# Shaping a minibinder against the repressor AcrR

The target was the DNA-binding transcriptional repressor AcrR from Bacteroidales.

Target sequence: MRMLKDDKYQAILQAARREFSGRGFKDASMRGIARRAGVGLSNIYNYFRNKDELYRAVVIPAQEELFDFIARQHTEDKVALNRLSPFGHDETVIDRYIDLIDRYRTELKLLLCHSEGSSAAGFRDAFADYLTRVSRNYMEIEKKHYPGANDISPFFLHVLCSWTVSVLGEIVTHDLSRKEVREFFGEYFRFEFAGWRCLTGT

Starting minibinder: SLVKLVNKLLEVVKNSPNMTEEEYREALRKTLLEGLREMGQEDPEEKVEEGLKESKETGNVEVPVKLGPDEPPSGLTVQRKHR

Modelled complex:
């Protein structure tokens, strides 16, 4: 019945990951993936109906973990914690972002840069929309607890969130050391947090 | 909750210019211990004492707080108010 964790399934995912990484979604082929995996083409179709279904199986876990991690940074407790920390944020959040990026660098690069032709082609826009929604919720939590807090205008918030998507795109496409990424995130979050507090009056 | 603890810590920080260093640190100890205990945090005494000890070098009191069963601890950082 279910063979999702068997050696063939994992070999197909690993081969697909390599093929998509090297060629992007559009130029990758199921036949090329089968060759890399050492399996027959029909064996791939036993697990995945088409290239797009296989592509999603490769990249969706990274998207899910990223979005879940982001949601956990926009809770009522995180609003409170961030208010206490006037020049930054919890430094352990930076290392957790780096660990996530290191674990899923290939998949995030695919989602952000190589999804043309796939059902994930709109990922950058979807990610920016997601960030906008969680950021609006964050502002509502701030206003609940700090009545003098102001909204950031909708268009400015959209541009801020789009910038965040671009920042991640830069991180996953450049060969930065862990130390360099940590230094960058330190500056990035200090800049964004200071700007956020300035605009919201928190 | 963490919101409640943070609000109490902000009040201690607000009042800190009127305190000696020892008064400030004792107020933080008391507030952190009460809050961490109310939140069911593991080893609240050890966490608070470690944070206070390290703050002599770093200038900030930092205490780990676990916010969910599957989540690594967050850093609760308290910085004394500038004059």
């Amino acid at each position: 019945m279910r063979m999702l964790k068997d050696d063939k399934y994992q070999a197909i995912l690993q081969a697909a990951r390599r093929e998509f990484s090297g060629r992007g979604f559009k130029d990758a082929s199921m036949r090329g993936i089968a060759r890399r995996a050492g399996v027959g083409l029909s064996n791939i179709y036993n697990y995945f109906r088409n290239k797009d279904e296989l592509y999603r199986a490769v990249v969706i876990p990274a998207q899910e973990e990223l979005f879940d991690f982001i949601a956990r940074q926009h809770t009522e407790d995180k609003v409170a914690l961030n208010r206490l920390s006037p020049f930054g944020h919890d430094e352990t959040v930076i290392d957790r972002y780096i660990d996530l990026i290191d674990r899923y660098r290939t998949e995030l690069k695919l989602l952000l840069c190589h999804s043309e032709g796939s059902s994930a082609a709109g990922f950058r826009d979807a990610f920016a929309d997601y960030l906008t929604r969680v950021s609006r919720n964050y502002m509502e939590i701030e206003k609940k607890h700090y009545p003098g807090a102001n909204d950031i205008s909708p268009f400015f918030l959209h541009v801020l969130c789009s910038w965040t998507v671009s920042v991640l795109g830069e991180i996953v496409t450049h060969d930065l050391s862990r130390k360099e990424v940590r230094e960058f995130f330190g500056e990035y979050f200090r800049f964004e947090f200071a700007g956020w507090r300035c605009l919201t009056g928190t | 909750s963490l919101v409640k603890l943070v609000n109490k810590l902000l009040e201690v920080v607000k009042n800190s210019p009127n305190m000696t260093e020892e008064e400030y640190r004792e107020a933080l100890r008391k507030t952190l211990l009460e809050g961490l205990r109310e939140m069911g945090q593991e080893d609240p005494e050890e966490k608070v004492e470690e944070g206070l000890k390290e703050s002599k070098e770093t200038g900030n009191v930092e205490v780990p707080v676990k916010l969910g069963p599957d989540e690594p601890p967050s850093g609760l950082t308290v910085q004394r108010k500038h004059r």

Nothing here was measured in the laboratory: all structures and binding effects were computational predictions.

## The binder's loops and second strand

The binder loop mutation N60L was predicted to boost binding. N60 had made no steady contact with AcrR, whereas leucine rested against the target's F87. A nonpolar side chain probably made a better partner for that aromatic ring than a polar amide. This mutant became the template, the design on which further mutations were made and against which they were judged.

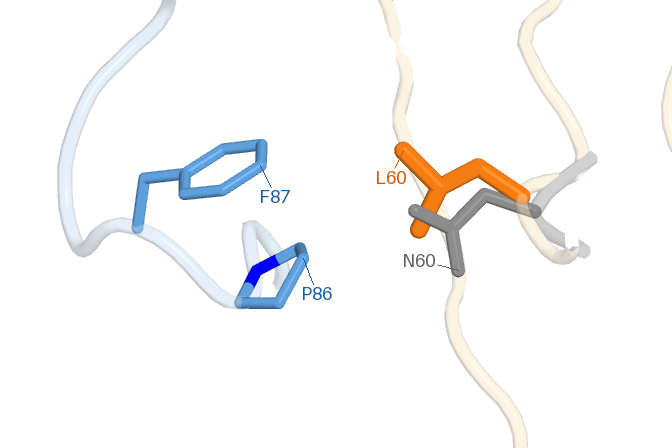
N60L beside the target's P86 and F87, with the old side chain gray, the new one orange and target residues blue. Here and below, any dashes link polar atoms that lie close in one sampled model; a bond that most other predictions lack is treated as absent in the text.

L67E, also in a loop, was computed to be highly unfavorable. L67 had lain against the target's D77 and K78, but the glutamate mutant could not be placed reliably on AcrR. Losing nonpolar contact and bringing a negative charge near D77 may both have hurt. The template kept L67.

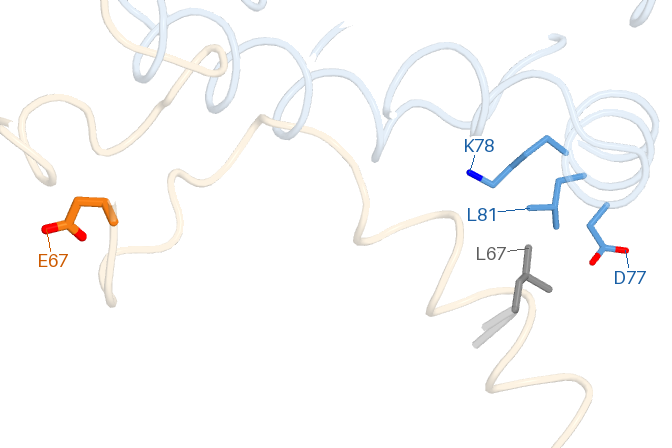
L67E overlaid on the template's pose, with the target's D77, K78 and L81.

On the second strand, S74V was predicted to diminish binding. Serine had only grazed the target's K78, L81, D90 and R96. Valine pressed against L81 and D90, but the backbone of the binder's G75 lost its hydrogen bond to D90. The branched side chain may have nudged the strand out of position, and it was not kept.

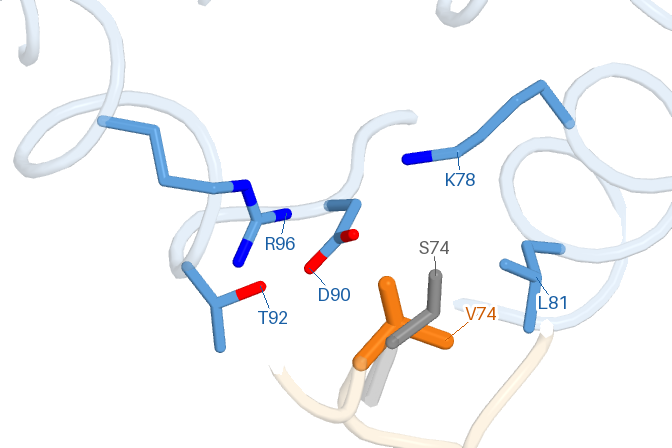
S74V among the target's K78, L81, D90, T92 and R96.

The L76R mutant, on the same strand, was expected to be a much weaker binder. Leucine had touched the target's L81 and L84, and with arginine no dependable binding arrangement emerged. Burying a charge against those nonpolar residues was probably costly, and L76 stayed.

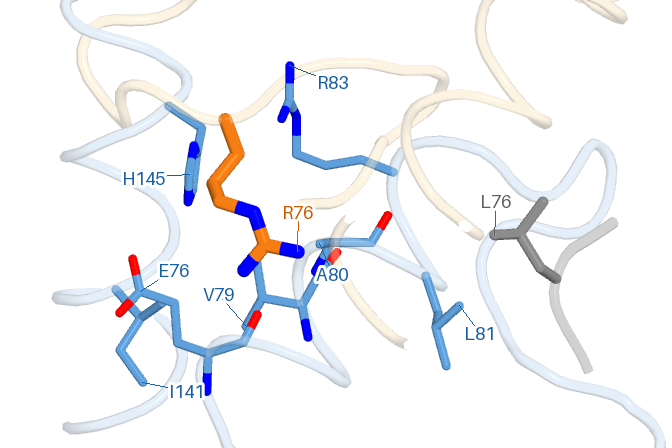
L76R overlaid on the template's pose, with target residues including E76, A80, L81 and R83.

Next door, G75M was computed to be favorable. Both glycine and methionine hydrogen-bonded to the target's D90 through the backbone, so the contacts did not explain the gain. One possibility was that replacing flexible glycine steadied the strand. G75M joined N60L in the template.

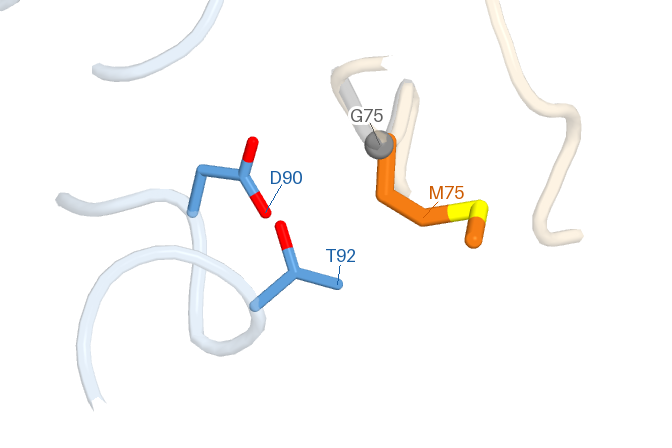
G75M beside the target's D90 and T92.

## Around the target's L84 and the adjoining loop

Together, the loop mutations L60Y and Q79F were predicted to diminish binding. Tyrosine gave up leucine's contact with the target's F87, while phenylalanine met the target's P86 as glutamine had. The binder also lost the hydrogen bond from M75 to the target's D90 and the contact of T77 with P86. Neither mutation could be blamed alone, and neither was kept.

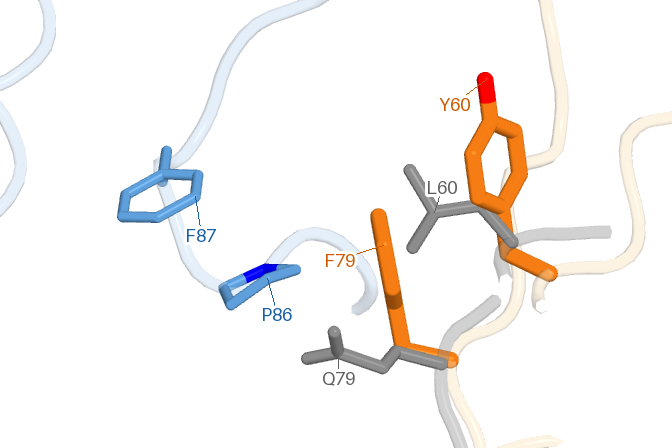
L60Y and Q79F with the target's P86 and F87.

V78W, on the second strand, was expected to give a weaker binder. Tryptophan retained valine's contact with the target's L84, and the binder's T77 gained a backbone hydrogen bond with the target's S85. These contacts did not account for the decline, though the large ring may have been hard to accommodate. The template retained V78.

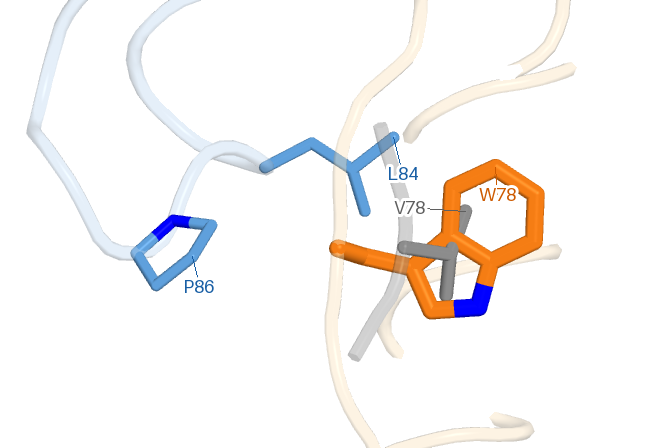
V78W next to the target's L84 and P86.

The neighboring mutation T77V was computed to be roughly neutral. Threonine had touched the target's P86, and the similarly shaped valine touched both S85 and P86. The threonine hydroxyl therefore seemed dispensable, but with no clear gain the template stayed as it was.

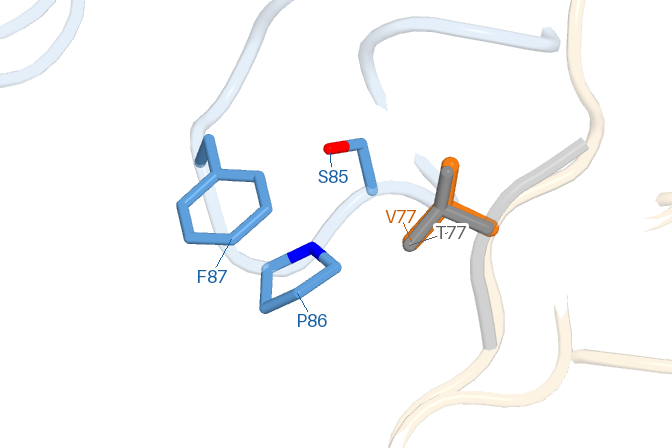
T77V along the target's S85, P86 and F87.

In the first helix, V6F was predicted to diminish binding sharply. Valine had nestled against the target's A80 and L84, whereas the mutant had no convincing placement on AcrR. The space probably suited only a small side chain, and V6 remained.

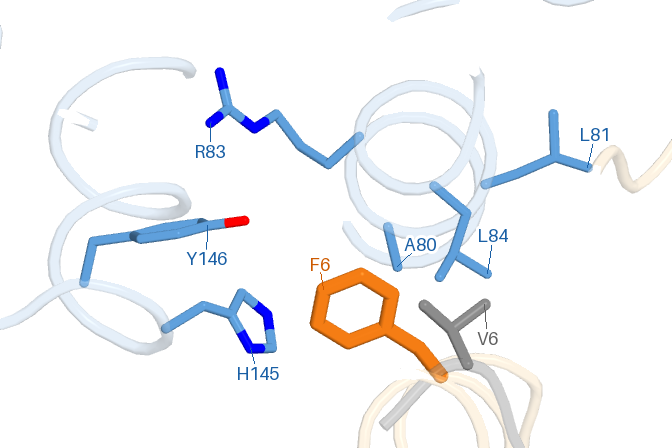
V6F with target residues including A80, R83, L84 and Y146.

## Along the second strand and the loops flanking it

S74W was computed to be strongly unfavorable. Where serine had made only glancing contact, tryptophan spread across the target's K78, L81, D90, V93 and R96. However, the binder's L67 parted from the target's K78, and its E71 from the target's R72. As with valine here, added bulk seemed to disturb nearby interactions, and serine was retained.

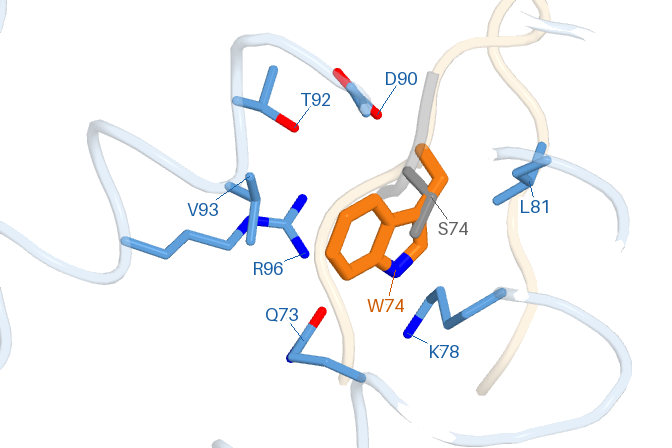
S74W with target residues including K78, L81, D90, V93 and R96.

The double loop mutant carrying D70Y and Q79F was expected to be a weaker binder. D70 had brushed the target's R72, tyrosine found no lasting partner, and position 79 stayed against the target's P86. The binder's V3 and L67 lost contact with the target's H145 and K78, respectively. The pair was dropped, although the effect of Q79F alone remained unknown.

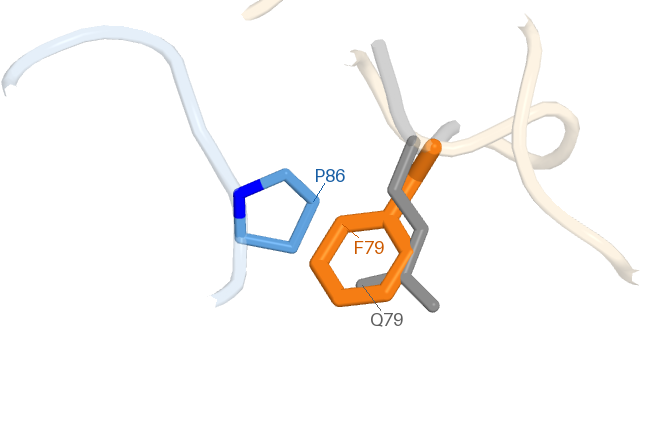
Q79F beside the target's P86.

On the strand, T77E was predicted to diminish binding. Glutamate traded threonine's contact with the target's P86 for contact and a hydrogen bond with S85, while the binder's L60 reached P86. It also brought a negative charge close to the target's D90 and E91. Since uncharged valine had been tolerated, repulsion was a plausible cause. The template kept T77.

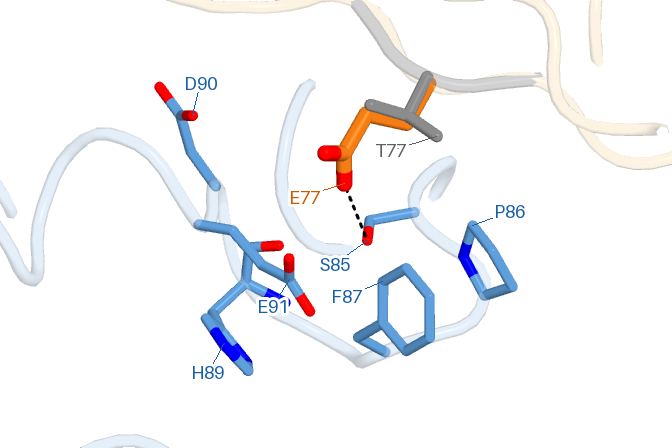
T77E with target residues including S85, P86, D90 and E91.

A much weaker binder was expected from L76W. In this template leucine touched the target's L81, and tryptophan reached L84 as well. The binder's L10 gained contact with the target's R83, and its S74 hydrogen-bonded to the target's D90. Yet the binder's V6 left L84, and its L67 left the target's D77 and K78. The ring may have wedged the surfaces apart, and it was not adopted.

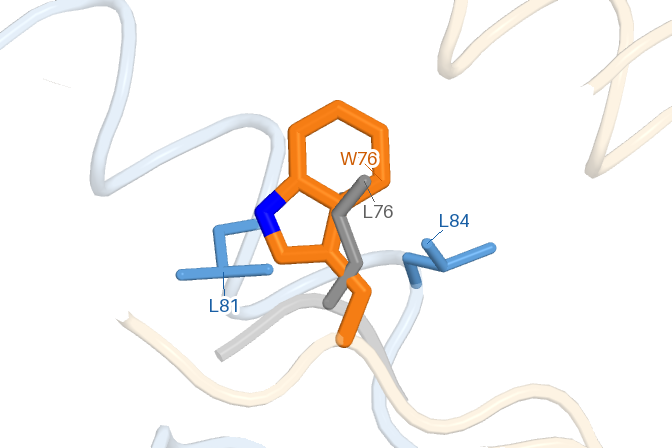
L76W against the target's L81 and L84.

## The first helix and the L67 loop

The helix mutations L2I and N7K were together predicted to boost binding. Isoleucine preserved leucine's contacts with the target's D77 and L81. N7 had only skimmed the target's Y146, whereas lysine lay along H145 and hydrogen-bonded to it. The binder's E71 lost contact with the target's R72. Lysine's longer reach offered a plausible explanation, but the mutations were not tested separately. Both entered the template.

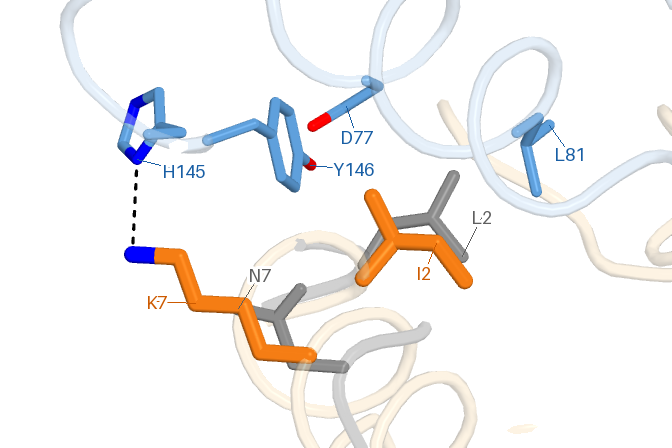
L2I and N7K with the target's D77, L81, H145 and Y146.

V6M, in the same helix, was computed to be very unfavorable. Methionine kept valine's contacts with the target's A80 and L84 and added R83 and Y146. The binder's L10 also reached R83, but its V78 came away from L84. As with phenylalanine, the larger side chain probably crowded a snug site, so the template was unchanged.

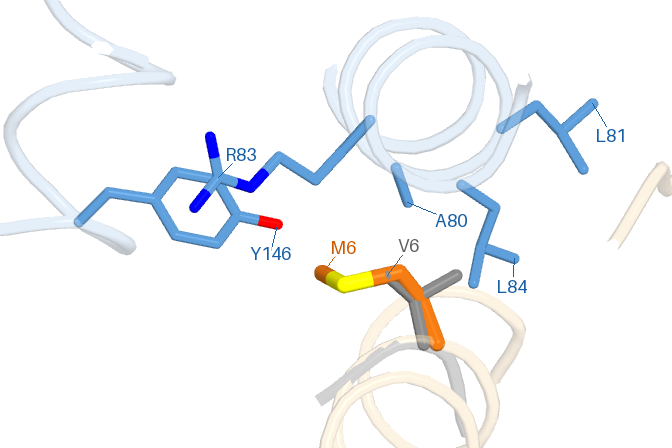
V6M among the target's A80, L81, R83, L84 and Y146.

Combining L10V in the helix with L67F in the loop was predicted to diminish binding greatly. L10 had leaned on the target's L84 and Y146, while the shorter valine scarcely reached L84. At position 67, phenylalanine added the target's L81 to the existing D77 and K78 contacts. The binder's K7 lost its hold on the target's H145, including the hydrogen bond. A loosened helix was one possible cause, though either mutation could have contributed, and both were discarded.

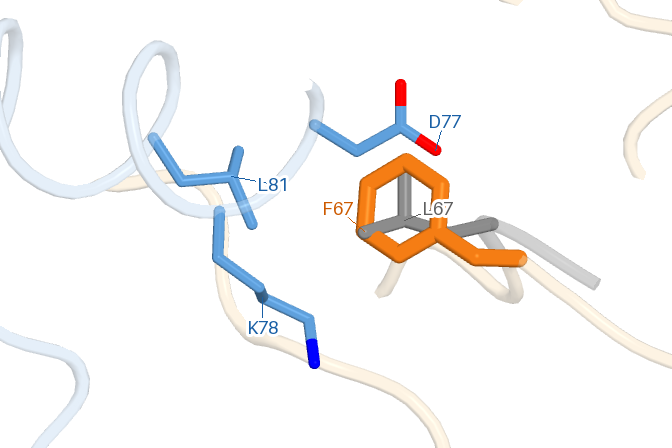
L67F beside the target's D77, K78 and L81.

The mutant carrying I2K and L67H was expected to be a far weaker binder. I2 had contacted the target's D77 and L81, and L67 its D77 and K78. With both replaced, no trustworthy complex was obtained. Nonpolar contact seemed to matter more here than a possible charge pair with D77, although the two effects could not be separated. Neither mutation was carried forward.

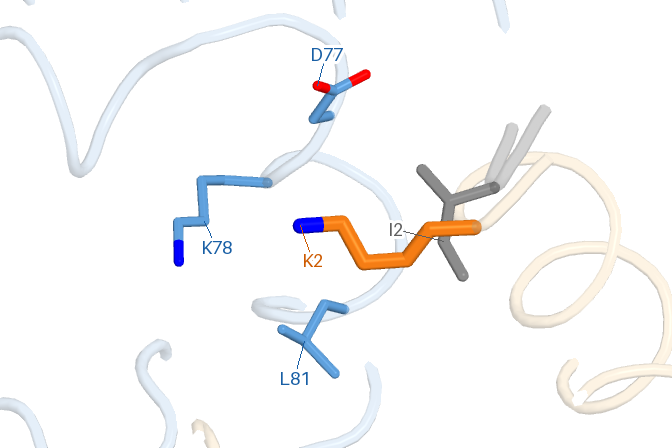
I2K with the target's D77, K78 and L81.

Near the start of the helix, V3R was computed to be unfavorable. Valine had sat against the target's E76 and H145. Arginine stayed against E76 and formed salt bridges with the target's E76 and D77, but it no longer touched H145, and the binder's K7 lost its contact and hydrogen bond there too. The new charge pairs apparently did not repay those losses, and V3 stayed.

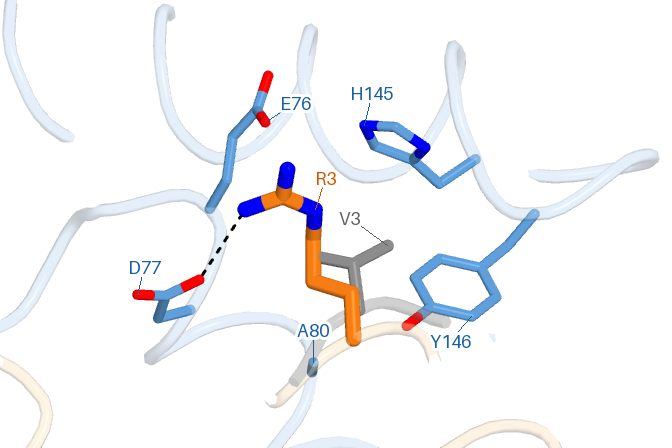
V3R among the target's E76, D77, A80, H145 and Y146.

## The whole interface

The best design carried L2I, N7K, N60L and G75M. It had a confidently modelled interface and was expected to be a much stronger binder than the starting sequence.

Final minibinder: SIVKLVKKLLEVVKNSPNMTEEEYREALRKTLLEGLREMGQEDPEEKVEEGLKESKETGLVEVPVKLGPDEPPSMLTVQRKHR

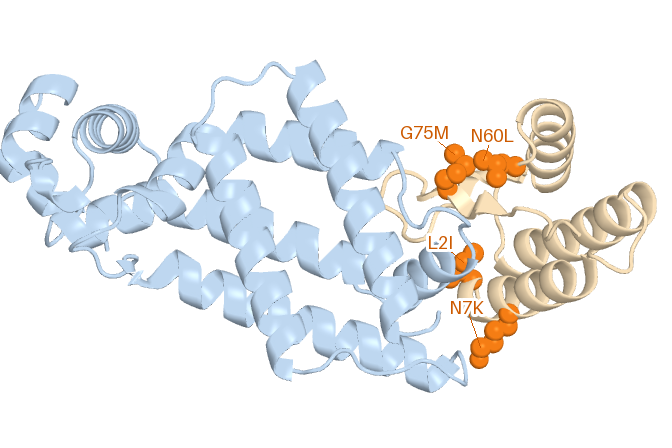
The final complex, with AcrR pale blue, the binder pale orange and the side chains that differ from the start as orange spheres.

The predictions favored small to medium aliphatic side chains against the target's helical surface from E76 to L84, supplied by the binder's I2, V3, V6, L9, L10, V65, L67, L76 and V78. Around that core they favored leucine at binder position 60 against the target's F87, methionine over glycine at 75 and, together with I2, lysine at 7 reaching the target's H145. Binder position 74 did best as a small serine, and 77 as an uncharged threonine or valine.

They disfavored extra bulk at binder positions 6, 74, 76 and 78, charged replacements at 3, 67 and 76, and an acidic side chain near the target's D90 and E91. Added contacts, even salt bridges, often came with weaker predicted binding when existing ones were lost elsewhere.